# Fitting a minibinder to an HTH OST-type domain-containing protein

The starting design is a 79-residue helical minibinder that rests its second and fourth helices against helices of its target, an HTH OST-type domain-containing protein from Actinomycetes. All structures and outcomes here are computed, not measured.

Target sequence: MSDARIAVYIDFDNMVISRYDAVHGSGRWRKDDARDHTPAEEGEVSRRLIEAEVDLGAIIDYASSFGTVAFTRAYADWSVPANAAYKRQLIDRAVDLVQLFATSGTKNGADIRLSIDAVDDLFQHADITHVVVVGGDSDYIALAQRCKQLGRFVVGIGVTGSTSRALVAACDDFSSYGDLPGVSDDPASDASTDADEPETDTATKPVARKTTKGRTTKKAAKSKEPPATALLRRAIQIGAEKSDDGWQHSSSLKSQMQRLDSTFKEKSLGFSSFRAFVESHDKLVETKLLDNGQLAVRLR

Starting binder: MSASIRRAARLIVDELERLYGNVLPPSSDELIAPLQSPEFKRLLAAVRDDGDDEDEDVVEQSIMLLVFEYFRFGDRLRQ

The two are predicted to dock like this:
Amino acid sequence: MSDARIAVYIDFDNMVISRYDAVHGSGRWRKDDARDHTPAEEGEVSRRLIEAEVDLGAIIDYASSFGTVAFTRAYADWSVPANAAYKRQLIDRAVDLVQLFATSGTKNGADIRLSIDAVDDLFQHADITHVVVVGGDSDYIALAQRCKQLGRFVVGIGVTGSTSRALVAACDDFSSYGDLPGVSDDPASDASTDADEPETDTATKPVARKTTKGRTTKKAAKSKEPPATALLRRAIQIGAEKSDDGWQHSSSLKSQMQRLDSTFKEKSLGFSSFRAFVESHDKLVETKLLDNGQLAVRLR
Amino acid sequence: MSASIRRAARLIVDELERLYGNVLPPSSDELIAPLQSPEFKRLLAAVRDDGDDEDEDVVEQSIMLLVFEYFRFGDRLRQ
Repeated sequence: MSDARIAVYIDFDNMVISRYDAVHGSGRWRKDDARDHTPAEEGEVSRRLIEAEVDLGAIIDYASSFGTVAFTRAYADWSVPANAAYKRQLIDRAVDLVQLFATSGTKNGADIRLSIDAVDDLFQHADITHVVVVGGDSDYIALAQRCKQLGRFVVGIGVTGSTSRALVAACDDFSSYGDLPGVSDDPASDASTDADEPETDTATKPVARKTTKGRTTKKAAKSKEPPATALLRRAIQIGAEKSDDGWQHSSSLKSQMQRLDSTFKEKSLGFSSFRAFVESHDKLVETKLLDNGQLAVRLR
Repeated sequence: MSASIRRAARLIVDELERLYGNVLPPSSDELIAPLQSPEFKRLLAAVRDDGDDEDEDVVEQSIMLLVFEYFRFGDRLRQ
């Protein structure tokens, strides 16, 4: 491709809600009634909206790493106060606003409208080479598959904890929003005013895995296996099942771990690299260094 | 691009053309509500021949996109 041209499609409601809940805890958007508030108000919800603000510039800048961004479309109900407050970012990045009207209840039409627009655009613009779908929802799996069938490279961007494994698999490239340059997953990381407030509350109470207090999983984890080790075991077993000789590149293993749990980051576990993480599990994983310097891995 | 998905999309297209006759290629805006309608969902249920396929929502969305393409770009697809 001599000239990569990129169409960006943002499920804006999904991103804003997902980011808020990722930062402040599952279900917090609804509990706070956050859609009816703005960052300009006073109060806890306003503060949480500020802390969880989606950086559209980070998304669009990341998309531009693939080529020239031809246009960006964002899908939302723009009458919602929390969405309308993005006016400055939307203008600064020349984002095309697509208004969604609720026709009945809470079922939004974002997935169908976005998907139809994307296919329509691809038929009308042969020069679009890349499609970026921002939202991470399983609702976009069919779109991703269709865009690839139409000959385009599909990039997905989603929020950790709300990203569909099947969508990641359908995309040619996928990134977590929190991993984009300039974006922080931790509200305290940029707050900086460190001793500013004694974080008395367990506001960081990681609501993260409201996994059904699943008995089986809890029992296995309690016995002796850390969650990251269990994830590694599962991922490498899958790779072994699909590999003829059992050996695979460590990058393939990492990708599989992230497909199983999109929140996986070896740095959050204290490792300087994925290689260090894998090598710390030498009883589970056999490793060898290839001539080109890449690490190959196999289930021991 | 399953053959069953393409066949299901074709059946829906044929039925809609039979019911509503002379259909001009509409704008994408005009296709949104019909493709979300309860009537379309019933047509989806009627044409699926594979009740055991796992990704029912994905299959239905794939069929919907093909139906959209036909009505939006039908002459180009028939060539």

On the binder's fourth helix, M64, L65 and F68 cover a greasy patch around target I116 and V119, while E69 forms a salt bridge with target R146. On its second helix, D29 pairs with target R113. Residues below are the binder's unless marked as the target's.

## The fourth helix and its surroundings

Problem: Would you expect D55→P/M64→R/F73→Y/D75→Q to help this binder engage the target?

Solution: Yes, it is predicted to help, and all four mutations carry forward. Y73 keeps its ring against target F123 and adds hydrogen bonds to target D120 and Q124, so its hydroxyl plausibly suits this polar edge. Q75 reaches target F123, position 64 switches from target I116 to I112, and P55 makes no lasting contact. No mutation can be credited alone.

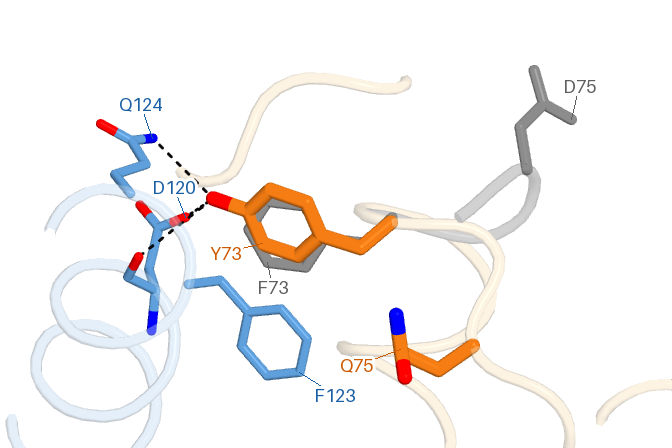
F73→Y/D75→Q beside target D120, F123 and Q124, with old side chains gray, new ones orange and target residues blue. The close-ups each come from a single predicted structure, whose polar contacts are dashed; the text follows the consensus of the predictions, so the two can differ.

Problem: Does the S62→N/R64→K/F68→M/Q75→H variant bind less well than the best design so far?

Solution: Yes, far less well in the prediction. M68 stays on target I116 and V119 but loses target D120, and H75 leaves target F123. K64 still meets target I112. A new hydrogen bond from N62 to target Q145 apparently cannot offset the lost packing.

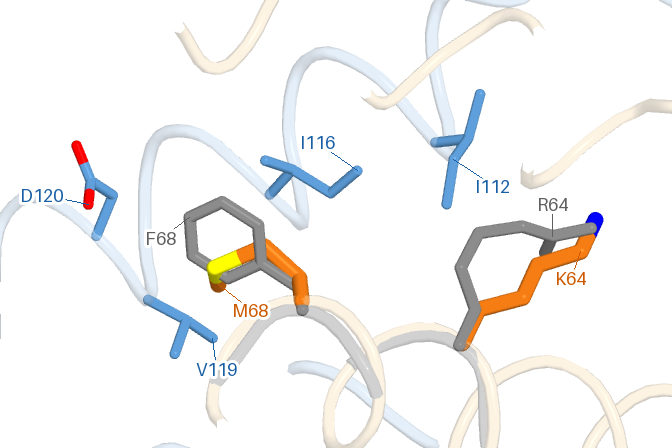
F68→M/R64→K beside target I112, I116, V119 and D120.

Problem: Does Q36→R/L65→F improve complementarity at the interface?

Solution: No, predicted binding worsens sharply. Beforehand, Q36 touches target I112, and L65 lies against target S115, I116, V119 and R146. The variant cannot be placed reliably, so its contacts offer no explanation.

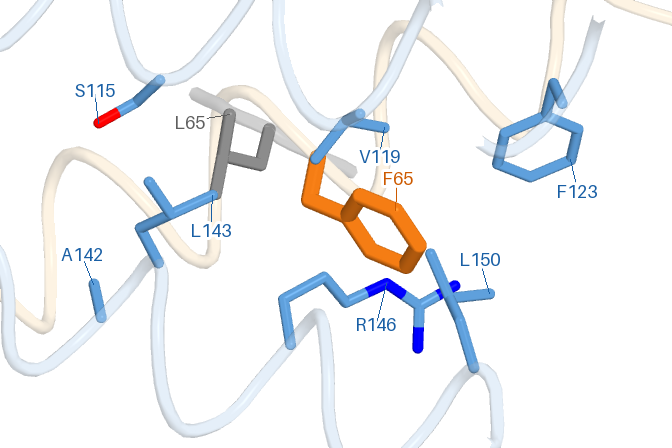
L65→F overlaid on the earlier pose, near target S115, V119, L143 and R146.

Problem: Should M1→Q/R6→M/V58→L/L65→G help the binder engage?

Solution: No, it is expected to hinder engagement greatly, and no dependable pose emerges. Glycine removes the side chain covering target I116 and V119 and tends to destabilize helices, making it a likely culprit. Replacing V58, on target I141 and A142, or M1 and R6, near target R146, may also matter.

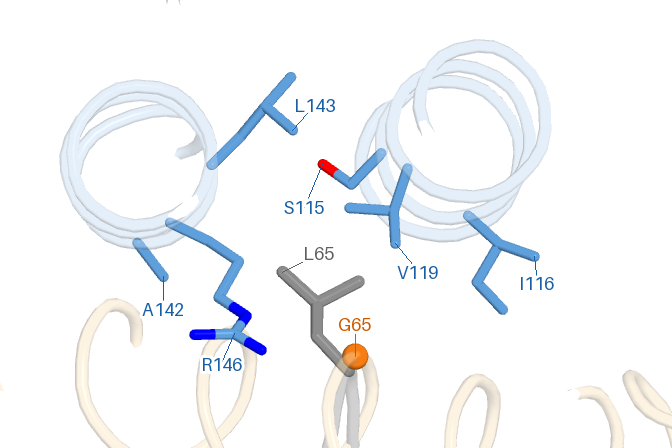
L65→G overlaid on the earlier pose, near target S115, I116, V119 and R146.

Problem: Does F68→R/Q75→M bind less well than the best design so far?

Solution: Yes, modelled binding is much weaker, with an uncertain pose. Arginine might seem a partner for target D120, but F68 also covers target I116 and V119, which probably suit a charge poorly. Q75, on target F123, is replaced too.

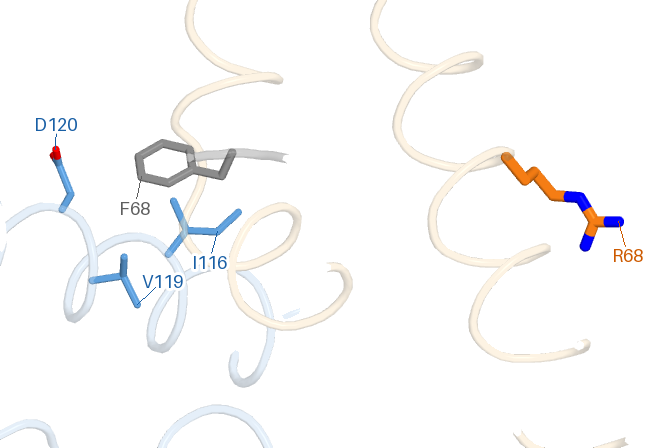
F68→R overlaid on the earlier pose, near target I116, V119 and D120.

## The polar rim

Problem: Does D57→S/L66→E make the surfaces more complementary?

Solution: No, computed binding worsens greatly. S57 trades a like-charge approach to target D139 for a hydrogen bond to target S138, and E66 forms a salt bridge with target R146. Although M1 loses target R146 and Q149, these mostly attractive changes do not explain the drop.

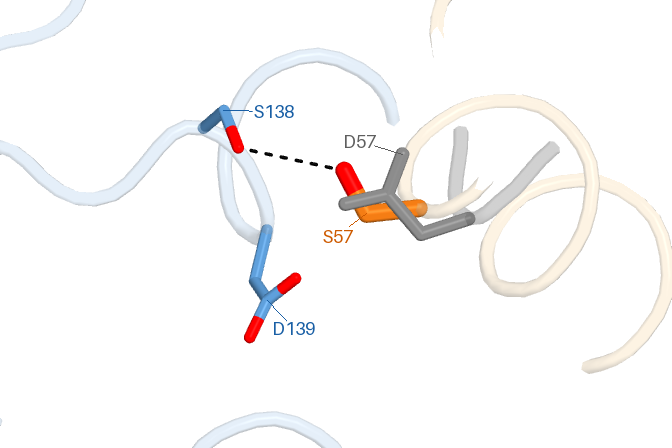
D57→S beside target S138 and D139.

Problem: Would you expect E54→D/Q61→D/E69→A/Q75→R to aid engagement?

Solution: No, predicted engagement suffers badly, and the placement is unreliable. Q61 hydrogen-bonds to target S115 and the backbone of target D111; aspartate is shorter and may be repelled there. Alanine also cannot supply E69's salt bridge to target R146.

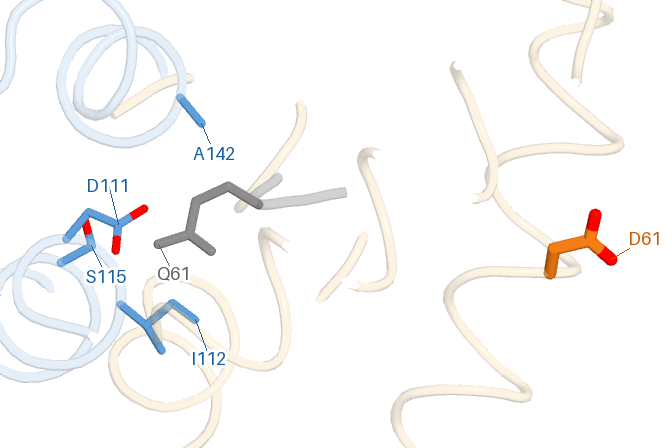
Q61→D overlaid on the earlier pose, near target D111, I112, S115 and A142.

Problem: Does S62→Y/Y73→N bind less well than the best design so far?

Solution: Yes, it is predicted to bind far less well. N73 still touches target F123 but loses the hydrogen bonds to target D120 and Q124, probably for lack of reach. Y62 gains contacts with target A142, R146 and Q149, while M1 loses the latter two.

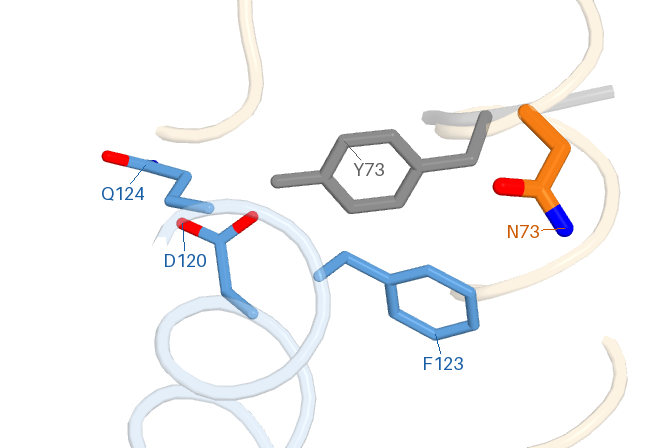
Y73→N beside target D120, F123 and Q124.

## The central patch

Problem: Does Q61→M/L65→F/R76→P improve complementarity?

Solution: Yes, predicted binding improves, and this becomes the best design so far. F65 keeps leucine's contacts and adds target A142 and L143, suggesting that the ring fills the space between the target's helices more fully. M61 gives up glutamine's hydrogen bonds and nestles against target D111, I112, S115 and A142. Position 76 has no stable contact before or after. Each mutation's share is unresolved.

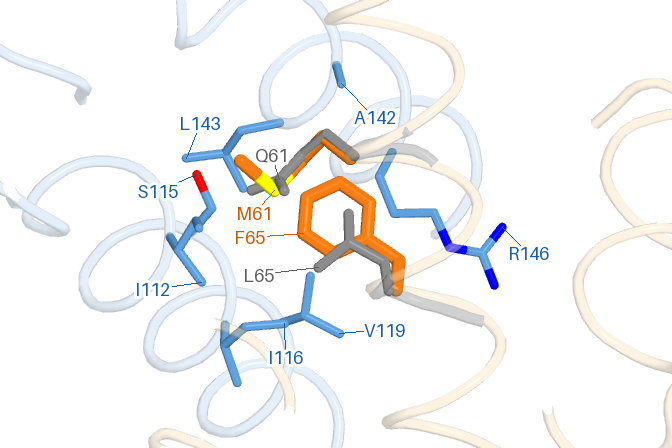
L65→F/Q61→M, with the old binder overlaid on the new pose, near target I112, S115, A142 and L143.

Problem: Would R64→L/F65→L/F68→Y help the binder engage?

Solution: No, modelled engagement falls steeply and the binder shifts. L65 loses target I116, A142 and L143, while Y68 hydrogen-bonds to target D120 but leaves target V119. L64 adds target I116, yet second-helix contacts from S28, L35 and Q36 disappear. Poorer central packing may unsettle the wider interface.

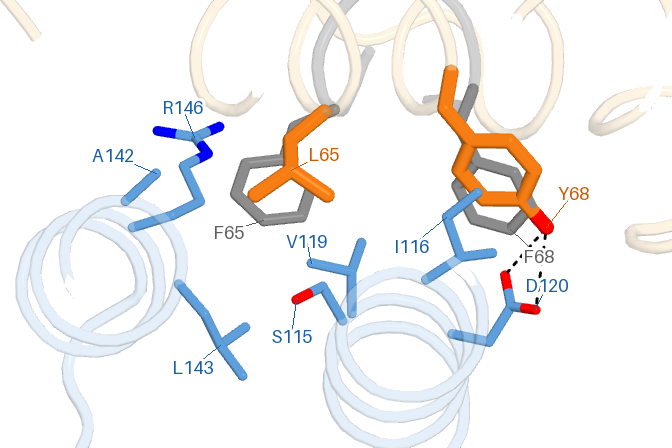
F65→L/F68→Y beside target I116, V119, D120, A142 and L143.

Problem: Does D57→H/F68→V/E69→W bind less well than the best design so far?

Solution: Yes, far less well by computation, with no trustworthy pose. Valine probably cannot span F68's patch on target I116, V119 and D120, and bulky tryptophan removes the charge paired with target R146. The effect of H57, replacing an acid near target D139, is unclear.

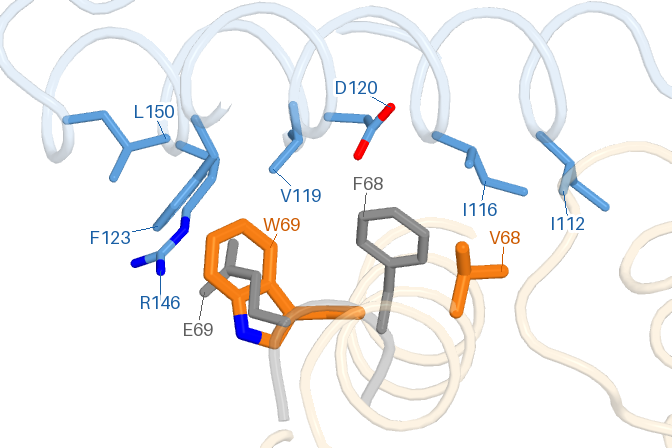
E69→W/F68→V beside target I116, V119, F123 and R146.

Problem: Does I32→N/V58→E/F68→K improve the fit?

Solution: No, predicted binding is much worse and the pose is unresolved. Polar or charged groups replace I32 and F68, both on target I116, and V58, on target I141 and A142. Burying such groups against greasy surfaces probably costs too much hydration.

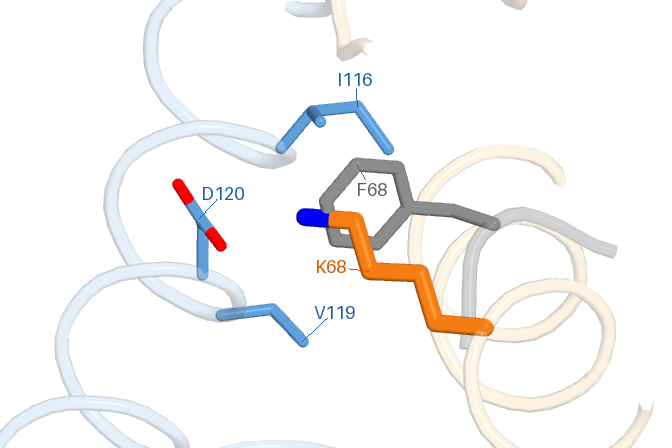
F68→K overlaid on the earlier pose, near target I116, V119 and D120.

## Across the second and fourth helices

Problem: Would you expect Q36→M/R64→M/Q75→D to help engagement?

Solution: No, it is predicted to hinder it. M36 remains against target G109 and I112, but its side chain cannot make glutamine's hydrogen bond to the target backbone. M64 only grazes target I112 and I116, and D75 loses target F123. These losses may add up.

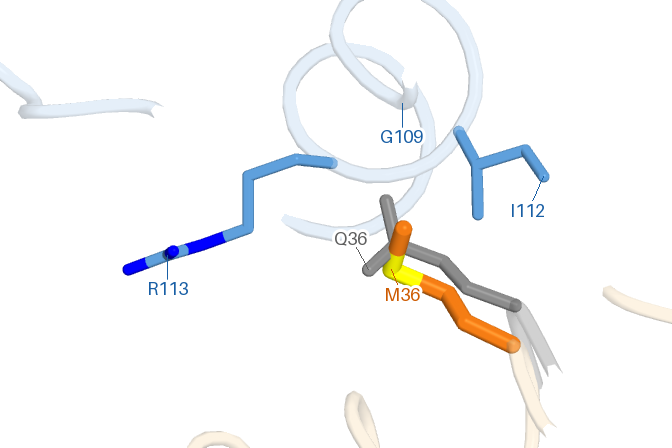
Q36→M beside target G109, I112 and R113.

Problem: Does F65→Y/E69→D bind less well than the best design so far?

Solution: Yes, expected binding is far weaker, with no reliable placement. Both mutations look conservative, but tyrosine may push a hydroxyl into the greasy space by target V119 and L143, and aspartate may fall short of target R146.

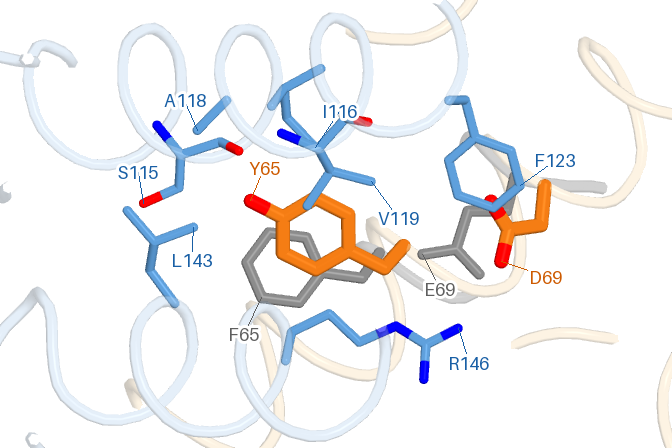
F65→Y/E69→D overlaid on the earlier pose, near target V119, F123, L143 and R146.

Problem: Does I32→E/D57→L/V58→H/F68→Y improve complementarity?

Solution: No, computed binding deteriorates greatly, leaving the pose in doubt. L57 removes a negative charge near target D139, but the other mutations bring polar groups to positions that cover target I116, V119, I141 and A142, which plausibly outweighs any relief.

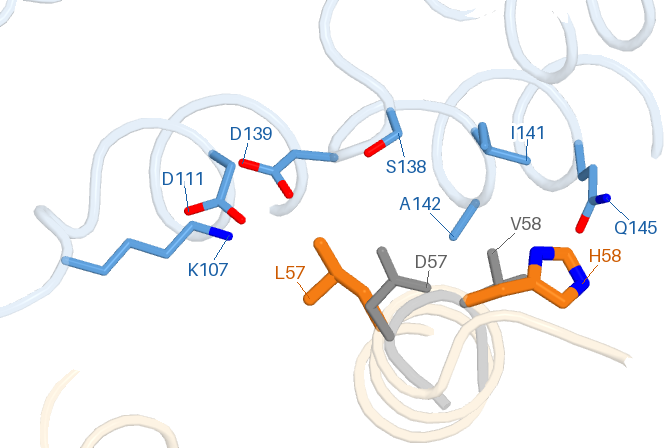
D57→L/V58→H overlaid on the earlier pose, near target D139, I141 and A142.

Problem: Should I32→D/F68→Y/E69→Q/F71→L help the binder engage?

Solution: No, the prediction is far poorer engagement and no settled pose. D32 and Y68 add polarity where their predecessors cover target I116, and neutral Q69 cannot form the salt bridge to target R146. Any of these could contribute; F71 has no regular target contact to lose.

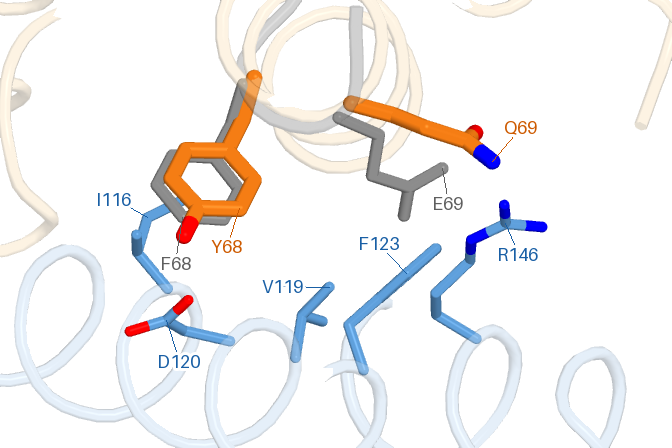
F68→Y/E69→Q overlaid on the earlier pose, near target I116, D120 and R146.

Problem: Does P34→L/Q36→R bind less well than the best design so far?

Solution: No, it is predicted to bind better, and both mutations are kept. Local contacts do not explain this: position 34 stays off the interface, and R36 rests on target G109 and I112 but loses a hydrogen bond and approaches positively charged target R113. The gain may arise farther away, where P55 meets target R259 and E56 gains a salt bridge to target K254 and a backbone hydrogen bond to target Q258. Meanwhile, R72 loses its salt bridge to target D120.

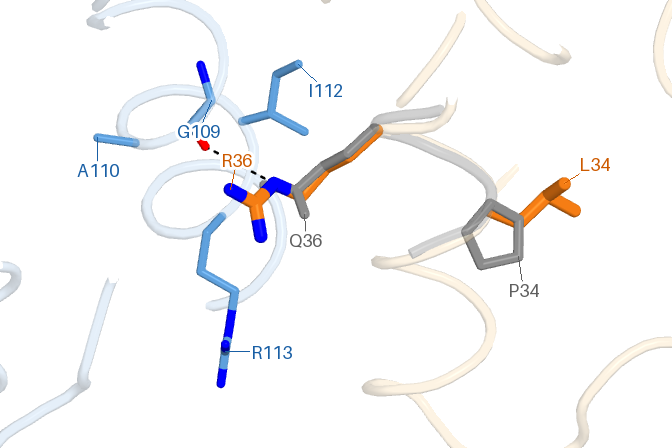
Q36→R/P34→L, with the old binder overlaid on the new pose, near target G109, I112 and R113.

## The whole interface

This last variant is the best overall, with far better predicted binding than the start. It carries P34→L/Q36→R/D55→P/Q61→M/M64→R/L65→F/F73→Y/D75→Q/R76→P.

Final binder: MSASIRRAARLIVDELERLYGNVLPPSSDELIALLRSPEFKRLLAAVRDDGDDEPEDVVEMSIRFLVFEYFRYGQPLRQ

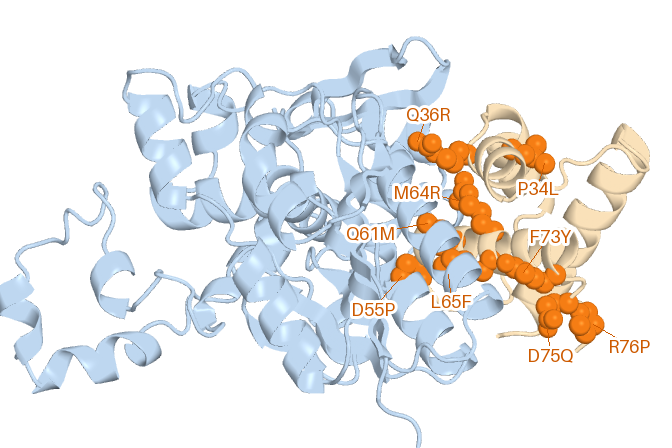
The final complex, with the target pale blue, the binder pale orange and side chains that differ from the start as orange spheres.

The predictions favor a hydrophobic center: phenylalanines at 65 and 68, flanked by I32, V58 and M61, covering target I112, I116, V119 and I141 to L143. Around it, they favor polar side chains with enough reach: E69 for target R146, Y73 for target D120 and Q124, and Q75 against target F123.

They disfavor variants that shrink the central rings, add hydroxyls or charges to the hydrophobic positions, or replace E69. These preferences are inferred from grouped mutations, and context matters: R36 and F65 fare badly together in an earlier background, yet both belong to the design the predictions favor most.